Client: The target is a bacterial DUF370 domain-containing protein: MYLHLGQDTVVKLEDIVGIFDIENATISKHTKNYLAEAQRKGRVVNVSSEIPKSFCVCIQNGEVTVYVSQISSVTLKRRSGYIESIANI

The starting nanobody is: EVQLVESGGGLVQAGGSLRLFCAASGFTVSDYSMAWLRQAPGKRREWVALIPRVGLRSYAKSVKDRFTISRDNAKNTVSLQMNSLKPEDTAIYFCAKYAGDGSGEIDSWGQGTQVTVSS

Predicted starting complex, target first:
Amino acid sequence: MYLHLGQDTVVKLEDIVGIFDIENATISKHTKNYLAEAQRKGRVVNVSSEIPKSFCVCIQNGEVTVYVSQISSVTLKRRSGYIESIANI
Amino acid sequence: EVQLVESGGGLVQAGGSLRLFCAASGFTVSDYSMAWLRQAPGKRREWVALIPRVGLRSYAKSVKDRFTISRDNAKNTVSLQMNSLKPEDTAIYFCAKYAGDGSGEIDSWGQGTQVTVSS
Repeated sequence: MYLHLGQDTVVKLEDIVGIFDIENATISKHTKNYLAEAQRKGRVVNVSSEIPKSFCVCIQNGEVTVYVSQISSVTLKRRSGYIESIANI
Repeated sequence: EVQLVESGGGLVQAGGSLRLFCAASGFTVSDYSMAWLRQAPGKRREWVALIPRVGLRSYAKSVKDRFTISRDNAKNTVSLQMNSLKPEDTAIYFCAKYAGDGSGEIDSWGQGTQVTVSS
């Protein structure tokens, strides 16, 4: 199953480590390490020219990618939950 | 009172560099996600660079690898280093503060500083 992050960008739900509010002040040490790794390796992907509202941490084939999206973290989390619920019907 | 004052703009030849500064008062910059926006005449305002509260840096595709956003918590400032400037970078540049309430909205910005890049 996929989650649409904006524009033409989709990711597999299974690859998502976390969905975060762009204003988030509290993240785990593991998340900080993922952000630092993605930054160092140039794997921070901005999905839109619009003002960002969220970031999504993904691991794909062992590589960390951080997607920066104009869609709020609340909306992305709801869509991922709704998609999974629909699949159980 | 929240205030953001941009400075460091000017006229520069293509290929040149400028460093913009944003002096913040009425809040602590390290407590908020901060951004640089720009607006060219007749065009929509666009975001340029973002430094979230947690330190991840993100850039618009058009400026990636040429611009660097930084935060100086001791001076309560945000800066934008702009290298390899192009005529297309000509715009008024604004320092912006996210609201801090999880909405993802910008609630404050300054009057801006003009950057003009001549070919």

How does it sit?

Consultant: CDR2 lies against hydrophobic target residues including I22, I27, F55 and V68. CDR3 makes backbone hydrogen bonds to the target's E23, while framework residues L37 and W47 cover the target's I51. Numbering is sequential along each chain, not by an antibody scheme. All structures and binding effects here are computed, not measured.

Client: What does the first round, P52->F + D101->R + I106->L, do?

Consultant: The modelled interface improves, and this becomes the parent sequence, the base for further swaps. The binder's P52 touches only target I22, whereas phenylalanine also reaches target F55 and V68. R101 keeps the backbone bond to target E23 while removing a negative charge beside it, and L106 still touches target I51. Fuller packing and less repulsion are both plausible causes, but neither is isolated.

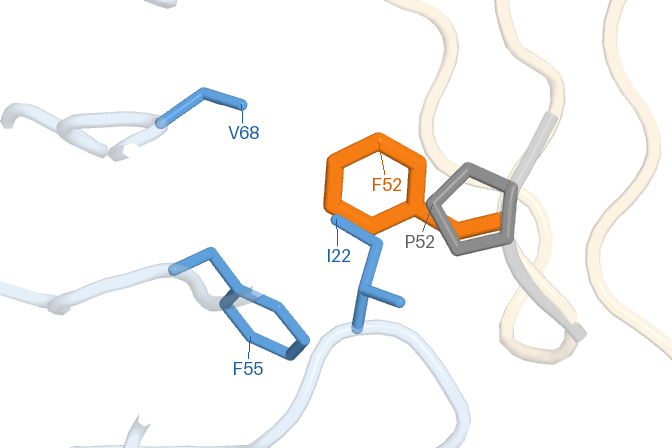
P52->F, with the old side chain gray, the new one orange, and target I22, F55 and V68 blue. The close-ups each come from a single predicted structure, whose polar contacts are dashed; only those that persist from model to model count as bonds in the text.

Client: What about V54->H?

Consultant: The score is essentially level, so the parent sequence keeps valine. Both residues touch target I27. Histidine trades contact with target A25 for a hydrogen bond to the target's N24 backbone, apparently an even exchange.

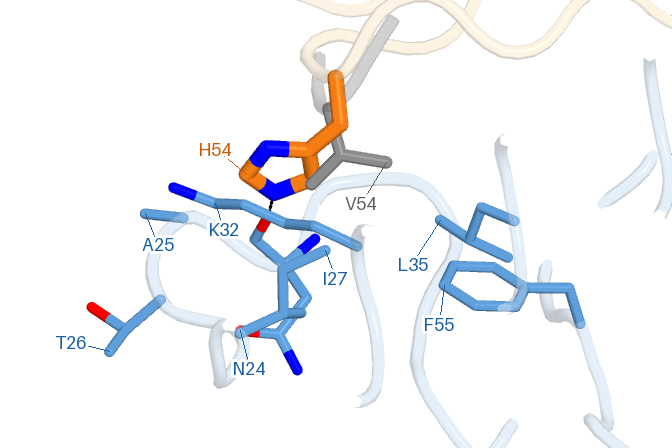
V54->H among target residues including N24, A25 and I27.

Client: And S58->Y + S103->G?

Consultant: This pair is expected to help greatly, and both swaps are carried forward. S58 only grazes target V44, N46 and V68, while tyrosine rests against them and the target's P52, probably filling space that serine leaves empty. Position 103 moves its backbone bond from target E23 to D21. The binder's K61 and K64 also engage target N46, though some packing elsewhere is lost. The credit belongs to the pair.

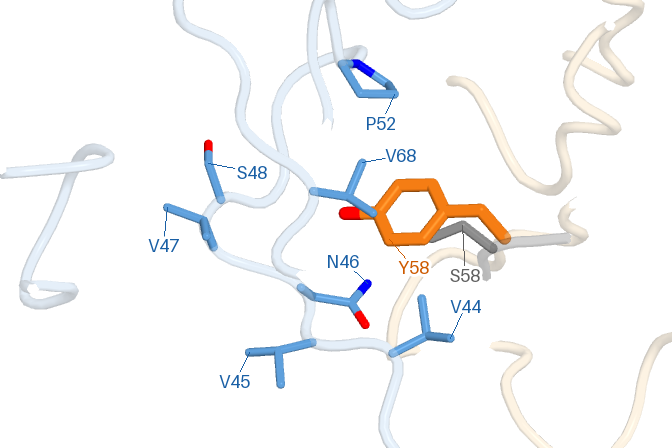
S58->Y beside target V44, N46, P52 and V68.

Client: How does G55->L + Y98->V fare?

Consultant: It is far inferior by the score. The binder's Y98 lies against target I22 and E23, but valine scarcely reaches E23. L55, like glycine, only brushes target Q39. The pose shifts, and the binder's S33 and W47 lose hydrogen bonds. Removing the ring or the flexible glycine could be responsible.

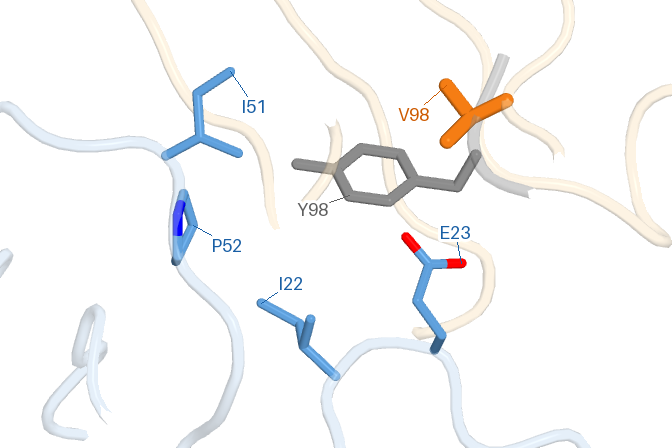
Y98->V with target I22, E23, I51 and P52.

Client: What happens with V54->L + Y59->D + Y98->W?

Consultant: The modelled interface deteriorates sharply. L54 keeps target I27 and meets K32, but leaves the target's A25, L35 and F55. D59 retains the backbone bond to target N46. W98 adds contact with target P52, which the binder's L50 loses. Disturbed hydrophobic packing is a possible cause, though no swap can be singled out.

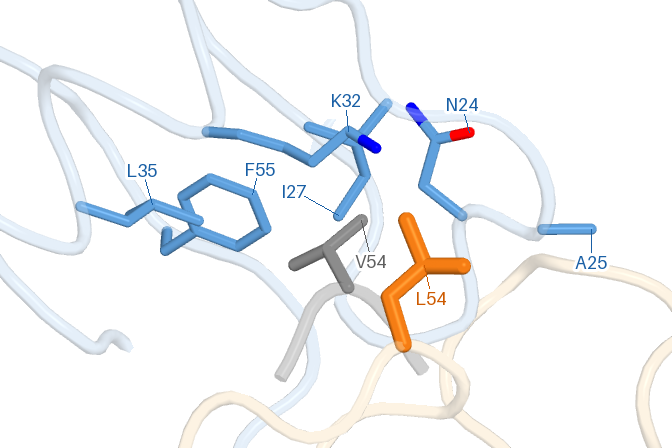
V54->L near target A25, I27, K32, L35 and F55.

Client: And Y98->F alone?

Consultant: It is superior by the score and joins the parent sequence. Phenylalanine keeps target I22 and E23 and picks up I51. Only a hydroxyl is removed, which suggests that this largely nonpolar spot suits a plain aromatic ring.

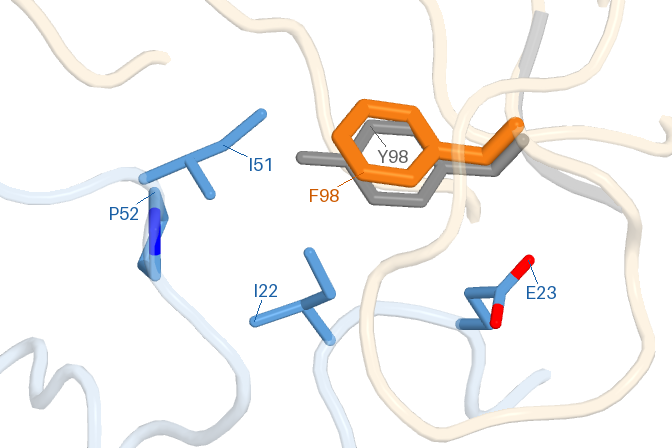
Y98->F against target I22, E23, I51 and P52.

Client: What does R57->N do?

Consultant: It is expected to hurt badly, so arginine stays. Asparagine preserves both the backbone bond and the packing with target Q39, so the contacts don't explain the drop.

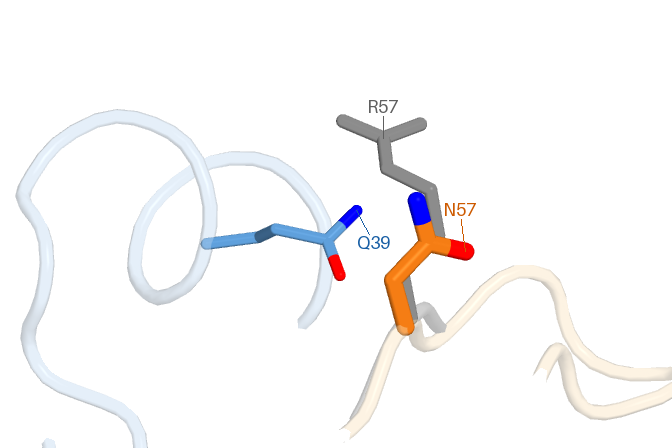
R57->N beside target Q39.

Client: How about Y58->L?

Consultant: The modelled interface deteriorates greatly. Leucine still touches target N46 and V68 but misses the target's P52. Nearby, the binder's Y59 and K61 lose their contacts with target N46, and K64 its bond to target V44. The larger ring may hold this whole stretch in place.

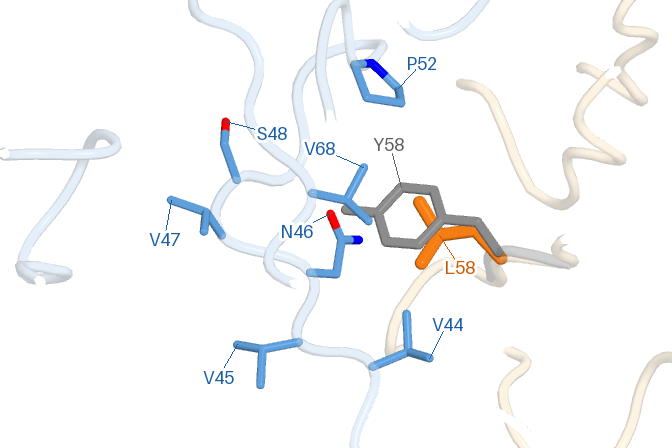
Y58->L facing target V44, N46, P52 and V68.

Client: What comes of R53->L + R57->N?

Consultant: By the score, it is much inferior. L53 touches target A25 as arginine does, while N57 keeps only the backbone bond to target Q39. The binder's F52 also parts from target F55 and V68. Since R57->N is costly alone, this round says little about leucine.

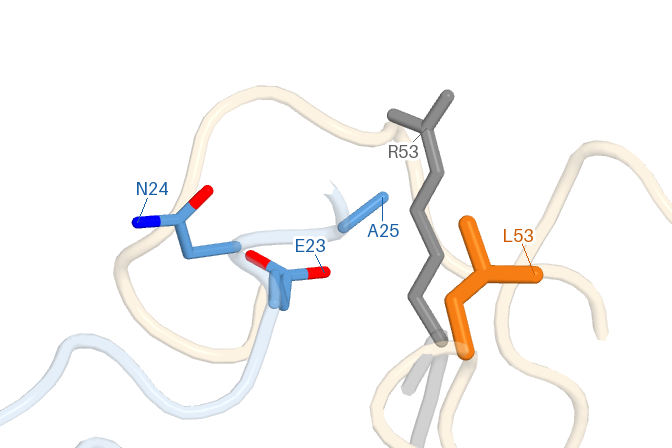
R53->L near target E23, N24 and A25.

Client: And R57->I + R101->D + G102->S?

Consultant: Together they are expected to hurt severely. In the parent sequence, R57 bonds to target Q39, and G102 bonds to target E23, which R101 skims. The variant has no reliable predicted placement, so its contacts can't be compared. Returning an acid near E23 might contribute, but that is conjecture.

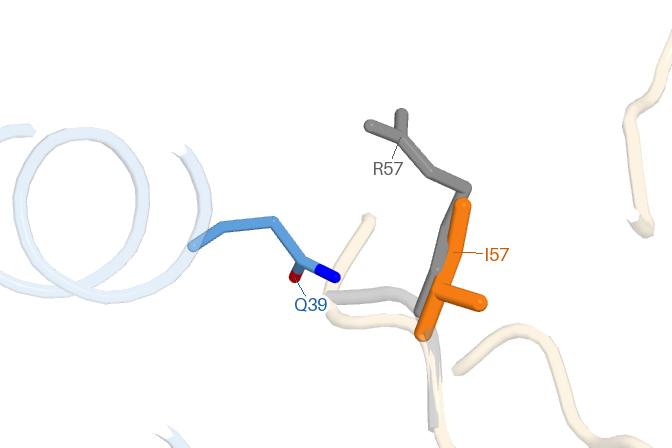
R57->I with target Q39.

Client: What about Y58->F + G100->R + G102->L?

Consultant: The modelled interface deteriorates markedly. F58 keeps tyrosine's packing partners and adds target V44. Both glycine backbone bonds to target E23 disappear, with R100 finding no stable partner and L102 leaning on target D21. The loop may need glycines to wrap around E23, although the missing hydroxyl at 58 could also matter.

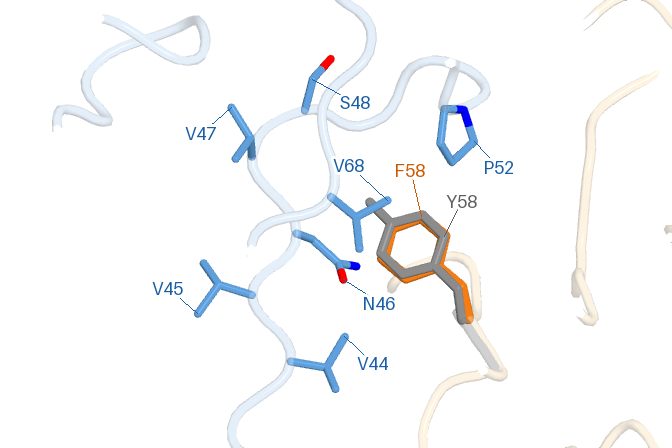
Y58->F amid target V44, N46, P52 and V68.

Client: How does R53->W + R101->L turn out?

Consultant: Far inferior by the score. The parent sequence has R53 against target A25 and R101 just reaching target E23. With both replaced, the prediction settles on no dependable pose, leaving the cause open.

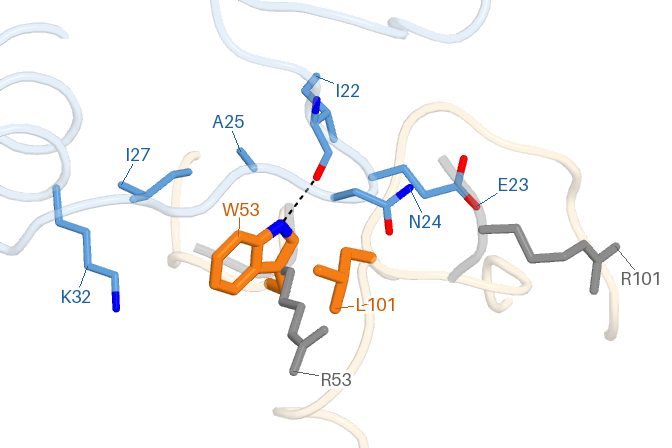
R53->W + R101->L with target residues including E23, N24 and A25.

Client: What does S33->R do in CDR1?

Consultant: It is expected to hurt considerably. Serine hydrogen-bonds to the target's I22 backbone, while arginine instead forms a salt bridge with target E23. The nanobody shifts, and its W47 loses hold of target S49 and E50. The longer side chain seems to gain its charge pair at the expense of the wider fit.

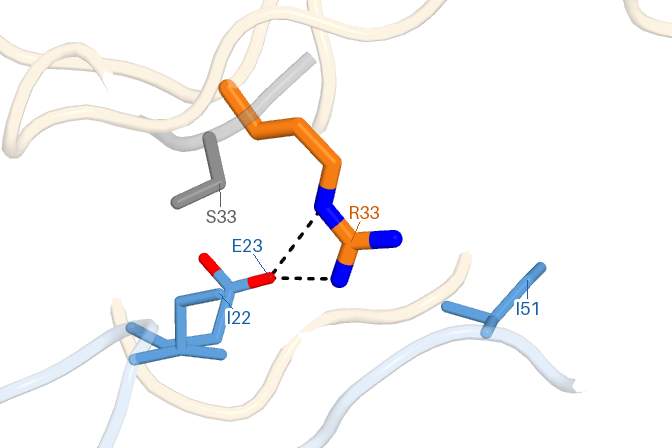
S33->R beside target I22, E23 and I51.

Client: And R57->I by itself?

Consultant: The modelled interface deteriorates steeply. Isoleucine retains the backbone bond to target Q39 but not the packing, and the binder's F52 loses target F55 and V68. Asparagine alone keeps the Q39 packing and also scores poorly, so that contact can't be the whole story. Arginine's length or charge may matter.

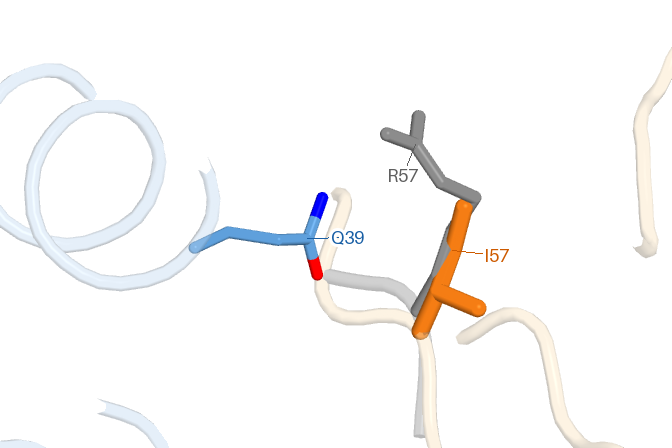
R57->I next to target Q39.

Client: What follows from R53->L + V54->L + G100->R?

Consultant: The result is greatly inferior by the score. L53 still meets target A25, but L54 loses target A25 and F55, and R100 gives up the backbone bond to target E23. The losses at 54 and 100 echo earlier rounds, though none of these swaps appears alone.

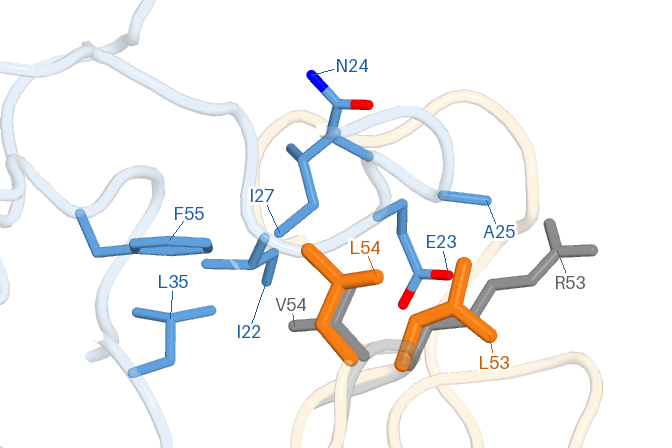
R53->L + V54->L near target A25, I27, L35 and F55.

Client: How about G55->F?

Consultant: That swap is expected to hurt a great deal. Glycine hardly meets target Q39, whereas the new ring reaches target K32. Meanwhile the binder's F52 leaves target V68, and its R53 and V54 stop packing against target A25. Together with the round containing G55->L, this suggests that bulk here distorts CDR2.

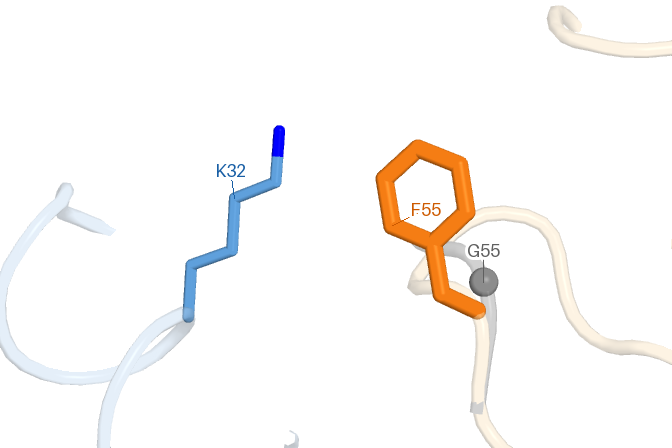
G55->F with target K32.

Client: And R53->W on its own?

Consultant: The modelled interface deteriorates drastically, and the parent sequence stands. Arginine rests on target A25, but with tryptophan no trustworthy pose emerges. The broad ring may not fit, though there are no contacts to confirm it. This swap could by itself account for the result of R53->W + R101->L.

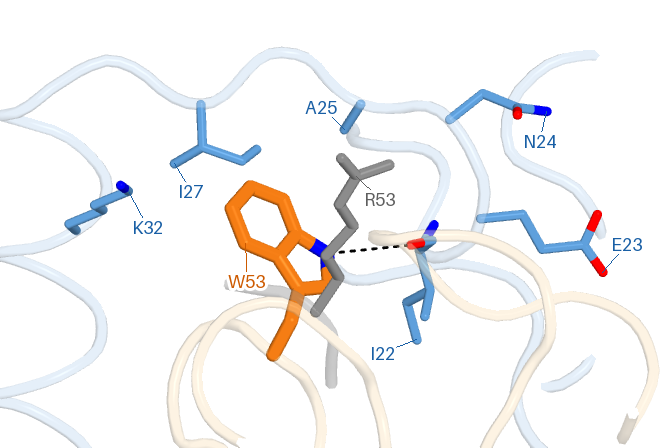
R53->W among target residues including E23, N24, A25 and I27.

Client: Which design is best overall?

Consultant: The one carrying P52->F + S58->Y + Y98->F + D101->R + S103->G + I106->L. It is far superior to the start by the score, and its interface is predicted with confidence. Its sequence is: EVQLVESGGGLVQAGGSLRLFCAASGFTVSDYSMAWLRQAPGKRREWVALIFRVGLRYYAKSVKDRFTISRDNAKNTVSLQMNSLKPEDTAIYFCAKFAGRGGGELDSWGQGTQVTVSS

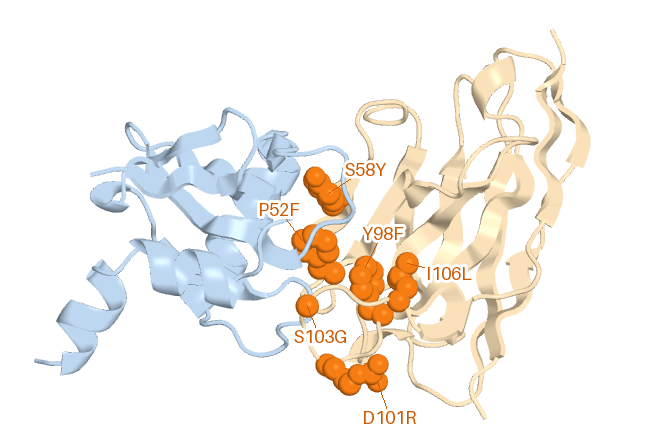
The final complex, with the target pale blue, the binder pale orange and the changed side chains as orange spheres.

Client: So what does this target want from a binder?

Consultant: The predictions favor aromatic rings on its hydrophobic surface: binder F52 over target I22, F55 and V68; binder Y58 over target N46, P52 and V68; and binder F98 against target I22 and I51. Single swaps support the choices at 58 and 98, while F52 arrives only in combination. Framework W47 covers the target's S49 to I51, and binder K61 and K64 meet target N46.

On the binder, they also favor a small serine at 33, arginines at 53 and 57, and glycine at 55, with valine or histidine tolerated at 54. Glycines at 100, 102 and 103 appear to suit backbone bonding to target D21 and E23, though that evidence comes from combined swaps. They argue against bulk at 33 or 55, tryptophan at 53, asparagine or isoleucine at 57, and a smaller aliphatic side chain at 58 or, less certainly, 98.